Client: A tryptophan on one of the target's loops stands out in this site. The target is a toxin from Actinomycetes: MDRIEREILIEAPIARVWTLVTRPGWWIGDGDPSVHTFTEKDGHVVVHDPKYGDFPIHPAGSDEPRYVAYRSPWAGASTLVEFFLSESGAGTLLRVVESGFDSLELSDTERGEAVDGNTKGWEAQMAHAKRLTE

The starting design is a 69-residue minibinder: DEEAKELIENLFFGALKKLIEKSKETGDYSELSEKLREVDKIEEEVPSDEELARAFFAIRRLVYSVARQ

A model of the two together, with the target as the first chain:
């Protein structure tokens, strides 16, 4: 499988979840996204994590408050990271999709390892997003 | 657990940064790919929690942000 999809119910208003997911690279690192600093370069944003370094993140479209997307570096190119938000009662259903692994110069083994590992990673980051926004 | 956290810190601070720099200079990412498989194996063998899963994810994103230039 070359597409990762994860979903979590967040018991917070959609505007609050939107504020988080529109921070470029909020999913990078293992600390609070507030530690990140940003530099604009050549039509993209470089996200600096004090522990893990710099990550060039390219905005890839948005439709506030329901959708925002980024291209994230992977294997000399990029994957597409998409966030979908919808209201669910008083809360927000947040869904992440990361895709494009099959268009990269990866072996079948490397692709499988990336999908499996990033699935666990998105589960954890989505849980963190819930804690940050509730 | 604490042993897993110590192993992750040793992988990151002791070897991983140097290996990234070496790989960029040589254009050969095979050692970095091997190191990532070692990290994946550790993640499978250690009881997972949110903090550890986020650390493994951060390491994966760092490694793959520079790999296969």
């Amino acid at each position: 499988m070359d597409r990762i999809e994860r979903e979590i119910l967040i018991e917070a208003p959609i505007a609050r979840v939107w504020t988080l997911v529109t921070r470029p690279g909020w999913w990078i690192g293992d600390g609070d996204p507030s530690v990140h600093t940003f530099t604009e370069k050549d039509g993209h944003v470089v996200v600096h994590d004090p522990k893990y370094g710099d990550f060039p993140i390219h905005p890839a479209g948005s439709d506030e408050p329901r959708y925002v997307a980024y291209r994230s570096p992977w294997a000399g190119a990029s994957t597409l990271v998409e966030f979908f938000l919808s209201e669910s009662g008083a809360g927000t259903l947040l869904r992440v999709v990361e895709s494009g692994f099959d268009s990269l110069e990866l072996s079948d083994t490397e692709r499988g390892e990336a999908v499996d590992g990033n699935t666990k990673g998105w589960e954890a980051q989505m849980a963190h997003a819930k804690r940050l926004t509730e | 657990d604490e042993e897993a956290k110590e192993l992750i810190e040793n992988l990151f601070f002791g070897a991983l940064k140097k290996l990234i720099e070496k790989s960029k200079e040589t254009g050969d990412y095979s050692e970095l790919s091997e190191k990532l498989r070692e990290v994946d194996k550790i993640e499978e063998e250690v009881p997972s929690d949110e903090e550890l899963a986020r650390a493994f994810f951060a390491i994966r994103r760092l490694v793959y942000s520079v790999a296969r230039q």

Consultant: That is the target's W74, beside the binder's fourth helix. Every structure and every effect on binding here is computed, with nothing measured.

Client: The first trial pairs L36→Y in helix 3 with F57→M in helix 4. What happens?

Consultant: Predicted binding is reduced, so the starting design remains the current lead. Methionine keeps the ring's packing on target N118, G121 and W122 but misses Q125, and binder Y64 loses a backbone hydrogen bond to target A75. Neither side chain at 36 makes steady contact.

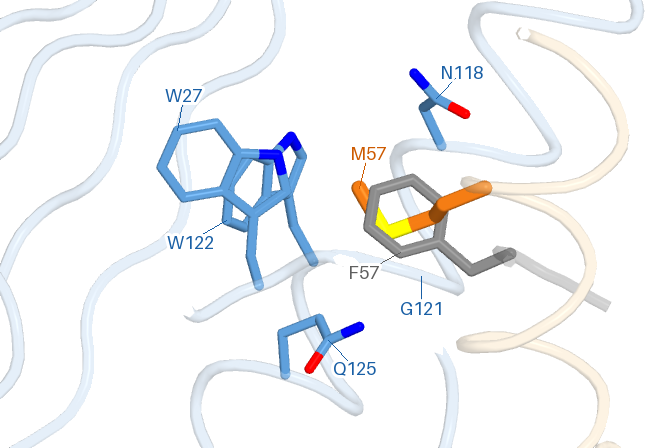
F57→M near target W122 and Q125, with the old side chain gray, the new one orange and target residues blue. Here and below, any dashes link polar atoms that lie close in one sampled model; only those that persist from model to model count as bonds in the text.

Client: And L36→Y with D40→V, both in helix 3?

Consultant: Predicted binding is improved, and both mutations enter the current lead. D40 sits near the target's like-charged E113, whereas valine packs against it. Y36 still makes no steady contact, so relief of repulsion is the likelier explanation.

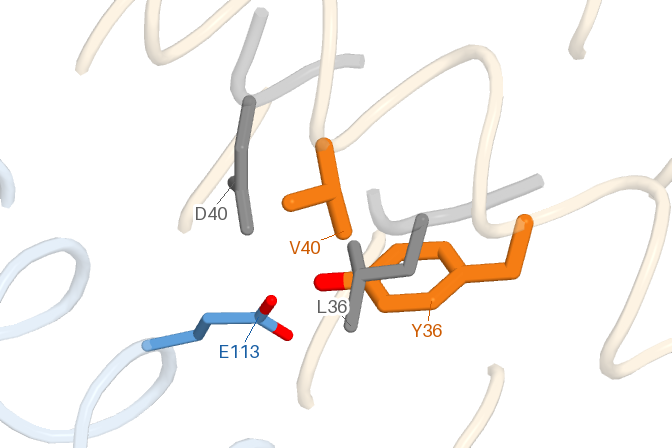
D40→V and L36→Y with target E113.

Client: What about F12→E in helix 1 with R54→N in helix 4?

Consultant: The pair is computed to be strongly unfavorable, leaving no reliable binding pose. In the current lead, F12 rests on target Y52, while R54 hydrogen-bonds to Q125, H128 and the backbone of D30 and G31. Asparagine is probably too short to span them.

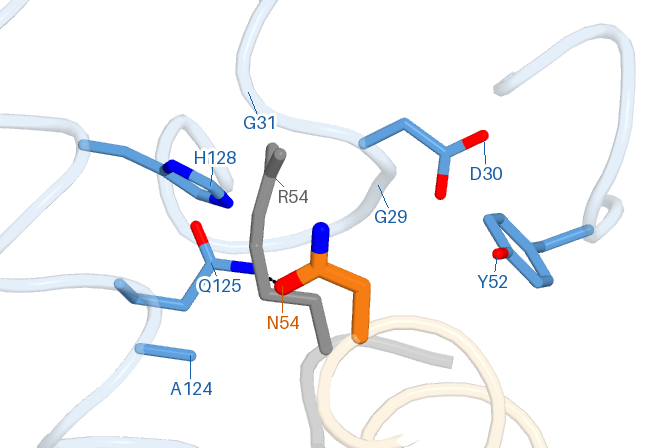
R54→N among target D30, G31, Q125 and H128.

Client: Suppose R54→N comes with L62→N, further along helix 4?

Consultant: Predicted binding is greatly reduced, with no dependable pose. Besides giving up R54's network, this puts a polar group where leucine covers target F55. R54→N is the shared suspect, though never tested alone.

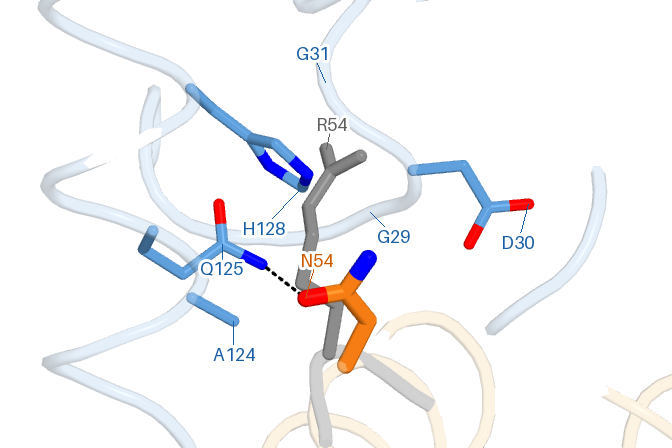
R54→N with target G29, D30, A124 and Q125.

Client: How about Y64→E, late in helix 4, with R68→H in the following loop?

Consultant: They are predicted to destabilize the complex severely, and the binder's placement becomes uncertain. Y64 lies against target W74 and L106, a hydrophobic surface that should suit glutamate poorly. R68 only grazes target E105 in the current lead.

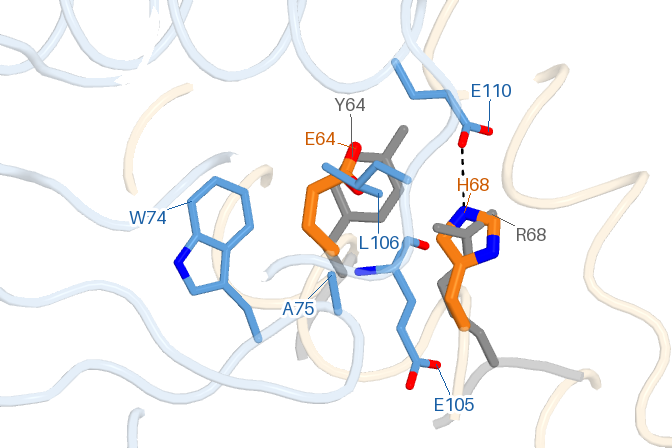
Y64→E and R68→H near target W74, E105 and L106.

Client: Next, E50→F and F57→W in helix 4?

Consultant: That combination is computed to be highly unfavorable, without a trustworthy pose. Phenylalanine cannot keep E50's salt bridge to target R131, and tryptophan may be too bulky where F57 fits against target W27, G121 and W122.

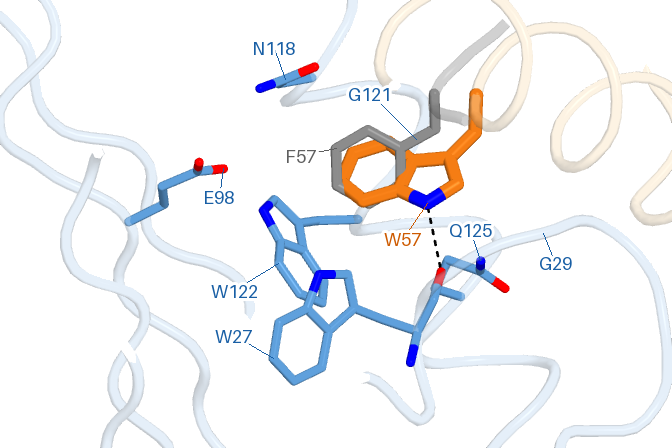
F57→W among target W27, N118, G121 and W122.

Client: What does E43→M in helix 3 do with R68→H?

Consultant: Predicted binding is reduced. E43 skims target G117 and K120, while methionine finds no steady partner. Histidine trades arginine's faint touch on target E105 for packing on A75 and L106. These contacts don't explain the decline.

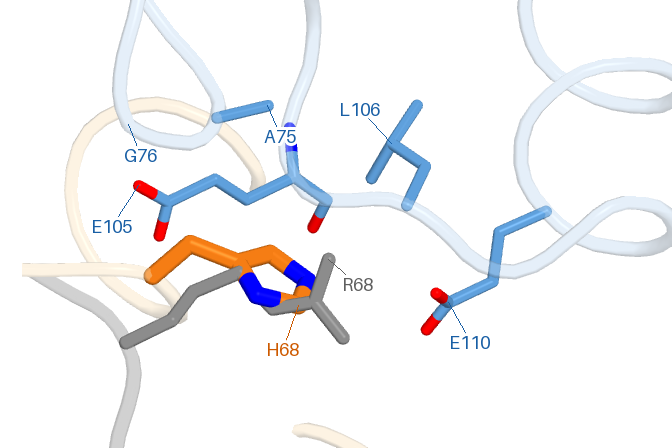
R68→H near target A75, E105 and L106.

Client: And E43→P with A58→R, midway along helix 4?

Consultant: Predicted binding is sharply reduced, and no clear pose emerges. A58 sits against target Y52, probably with little room for arginine. Proline could also disrupt helix 3.

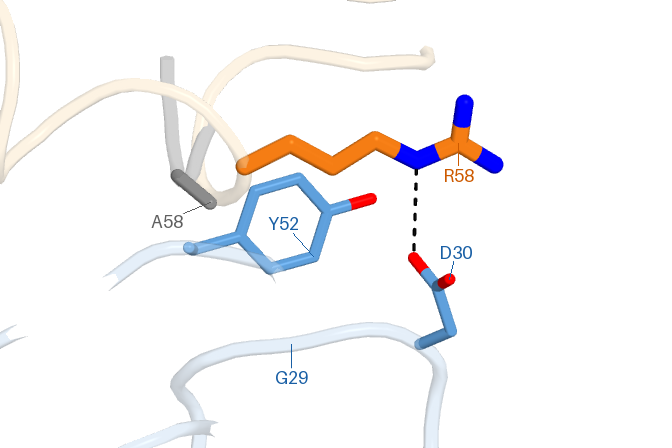
A58→R beside target G29, D30 and Y52.

Client: What of F57→M with R60→S, a turn apart?

Consultant: Together they are predicted to destabilize the complex greatly, leaving the pose unresolved. R60 packs on target W74 and hydrogen-bonds to N118 and the G117 backbone. Serine likely lacks that reach, though the loss of F57's ring may contribute.

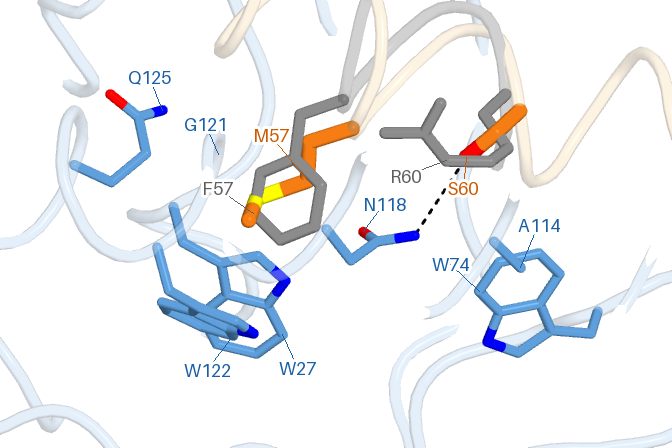
F57→M and R60→S near target W74, N118 and W122.

Client: And R60→S with A55→I, also in helix 4?

Consultant: This is computed to be very unfavorable, again without a credible pose. A55 only brushes target D30 and Y52, but branched isoleucine might crowd them. The recurrence of R60→S suggests that arginine matters.

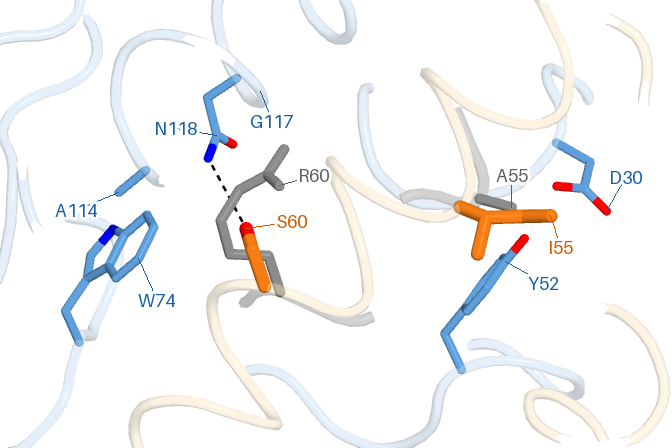
R60→S and A55→I with target D30, Y52, W74 and N118.

Client: How do E50→P and A58→S fare?

Consultant: Predicted binding is essentially unchanged, and the current lead stays. Serine keeps alanine's contact with target Y52 and adds a hydrogen bond to the G29 backbone. Proline gives up the salt bridge to target R131, and binder R54 loses some hydrogen bonding. Gains and losses may cancel.

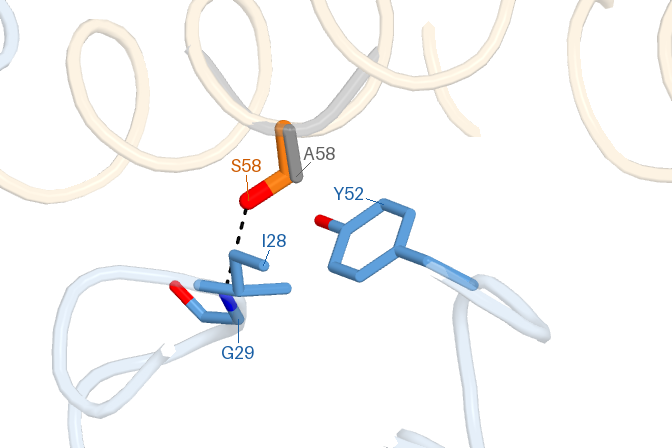
A58→S beside target I28, G29 and Y52.

Client: What about R37→K in helix 3 and R61→Q in helix 4?

Consultant: Predicted binding is heavily reduced, with no convincing pose. R37 forms a salt bridge with target E113, which lysine could in principle keep. R61 packs on target F55, hydrogen-bonds to S72 and pairs with E98, so shorter, neutral glutamine seems the costlier mutation.

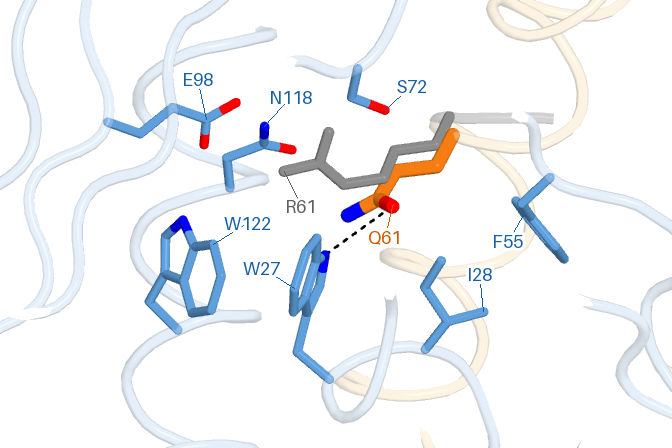
R61→Q near target F55, S72 and E98.

Client: And E43→M with F57→M?

Consultant: The pair is predicted to stabilize the complex substantially, and both join the current lead. M43 has no steady contact. M57 keeps the ring's packing on target G121, W122 and Q125 but leaves W27 and N118. Binder Y36 now hydrogen-bonds to target E113, while R37's salt bridge disappears. Each methionine also appears in unfavorable pairings, so the benefit seems to depend on context, perhaps through a subtle repositioning of the helices.

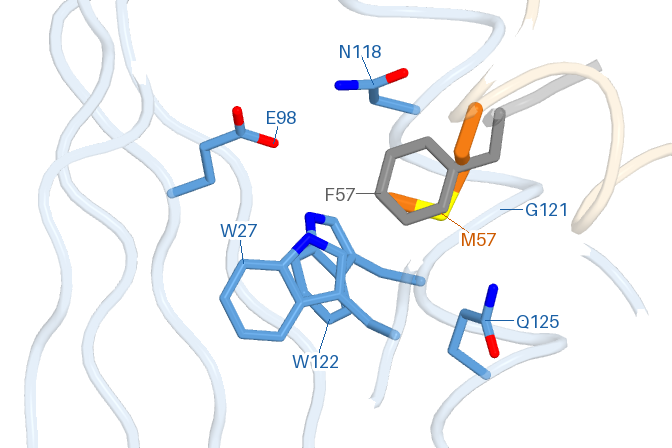
F57→M among target W27, G121, W122 and Q125.

Client: What follows from R60→I with R61→Q?

Consultant: They are computed to be deeply unfavorable, and the pose becomes unreliable. In the current lead both arginines pack on target W74. R60 also pairs with target E113, and R61 hydrogen-bonds to S72 and the P56 and P73 backbones. The replacements probably cannot match that mix of length and polarity.

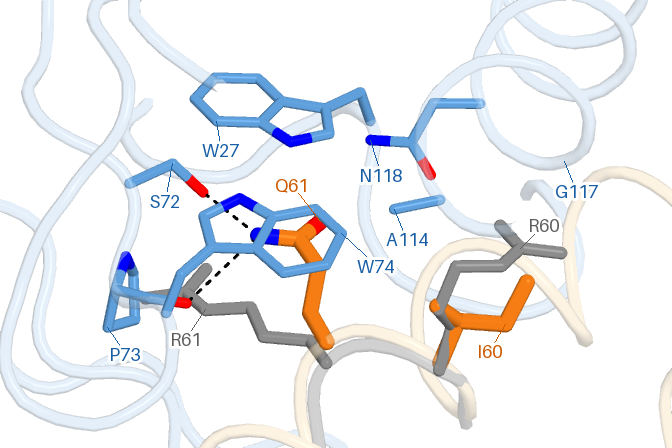
R60→I and R61→Q around target S72, W74 and N118.

Client: How about A53→L in helix 4 with R68→K?

Consultant: Predicted binding is much reduced. Leucine adds target A124 to alanine's contact with K120. Lysine keeps the hydrogen bond to the target's E105 backbone but loses G76 and the salt bridge R68 now makes with E110. Binder F12 also leaves target Y52. The lost bridge may matter, but crowding by leucine could too.

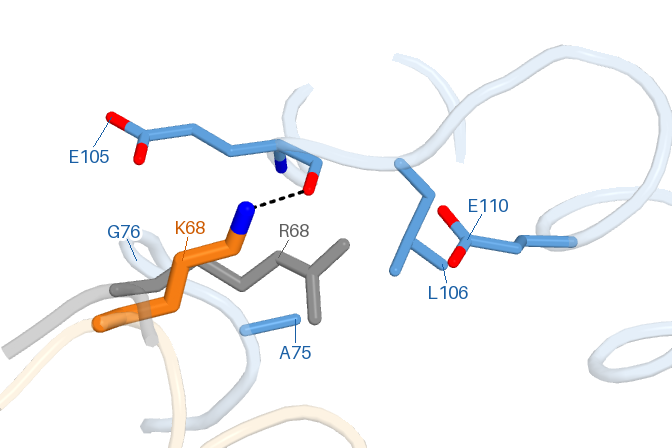
R68→K near target G76, E105 and E110.

Client: And Y36→F with E51→Q, early in helix 4?

Consultant: These are predicted to destabilize the complex markedly. Glutamine swaps a like-charge approach to target D30 for a hydrogen bond, which looks helpful. But phenylalanine loses tyrosine's hydrogen bond and packing with target E113, and binder R60 loses its salt bridge there. That suggests the hydroxyl helps organize this patch.

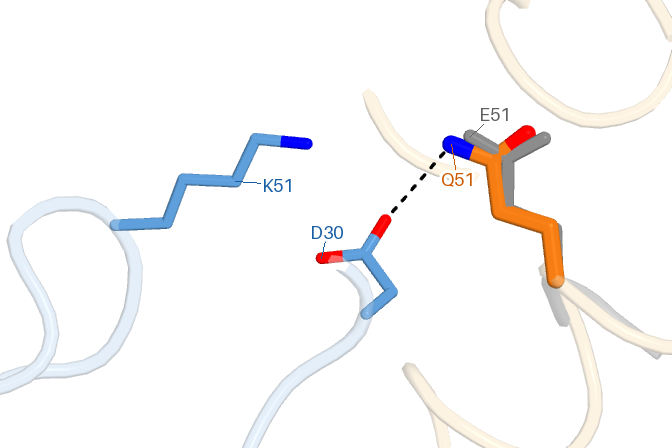
E51→Q beside target D30 and K51.

Client: What about A53→K with R61→A?

Consultant: Predicted binding is drastically reduced, with no well-defined pose. Lysine puts a positive charge where alanine touches target K120, and alanine at 61 cannot supply arginine's hydrogen bonds or reach F55 and W74. Either could be responsible.

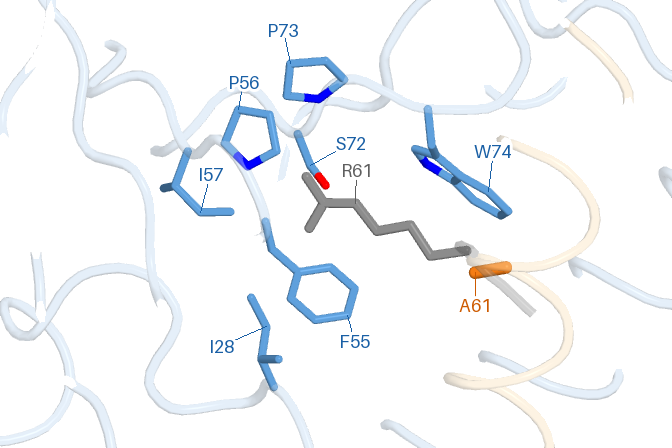
R61→A, laid onto the earlier design's pose, near target F55, S72 and W74.

Client: Which design comes out best overall?

Consultant: The one carrying L36→Y, D40→V, E43→M and F57→M. Its predicted binding is greatly improved over the start, with a confidently modelled interface: DEEAKELIENLFFGALKKLIEKSKETGDYSELSEKYREVVKIMEEVPSDEELARAFMAIRRLVYSVARQ

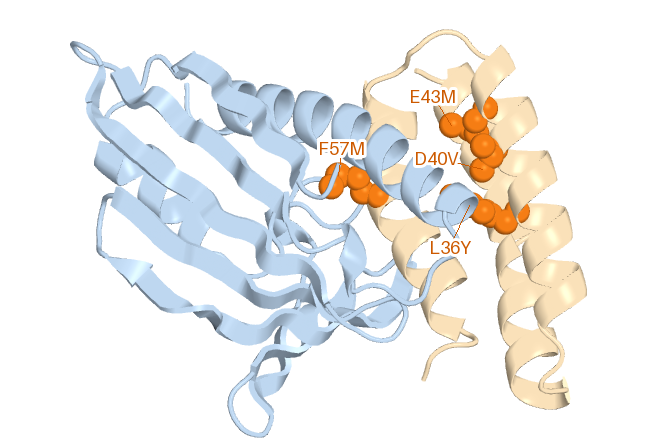
The final complex, with the target pale blue, the binder pale orange and side chains that differ from the start as orange spheres.

Client: So what does this target want from a binder?

Consultant: The predictions favor an interface carried by helix 4, with arginines at binder positions 54, 60 and 61, long enough to pack and hydrogen-bond at once. R54 spans from the target's D30 loop to Q125 and H128, while R60 and R61 flank its W74. Around them, they favor hydrophobic cover: binder F12 and L62 on target Y52 and F55, and binder Y64 on W74 and L106. Methionine at 57 suits the target's G121 and W122 in the design that also has M43.

Near the target's acidic E113, they favor tyrosine at 36 and uncharged valine at 40, with arginine at 68 for nearby E110. They lean against shortening those arginines, making the hydrophobic contacts polar, or adding bulk at 53, 55, 57 and 58. Because every mutation comes with a partner, these preferences remain inferences.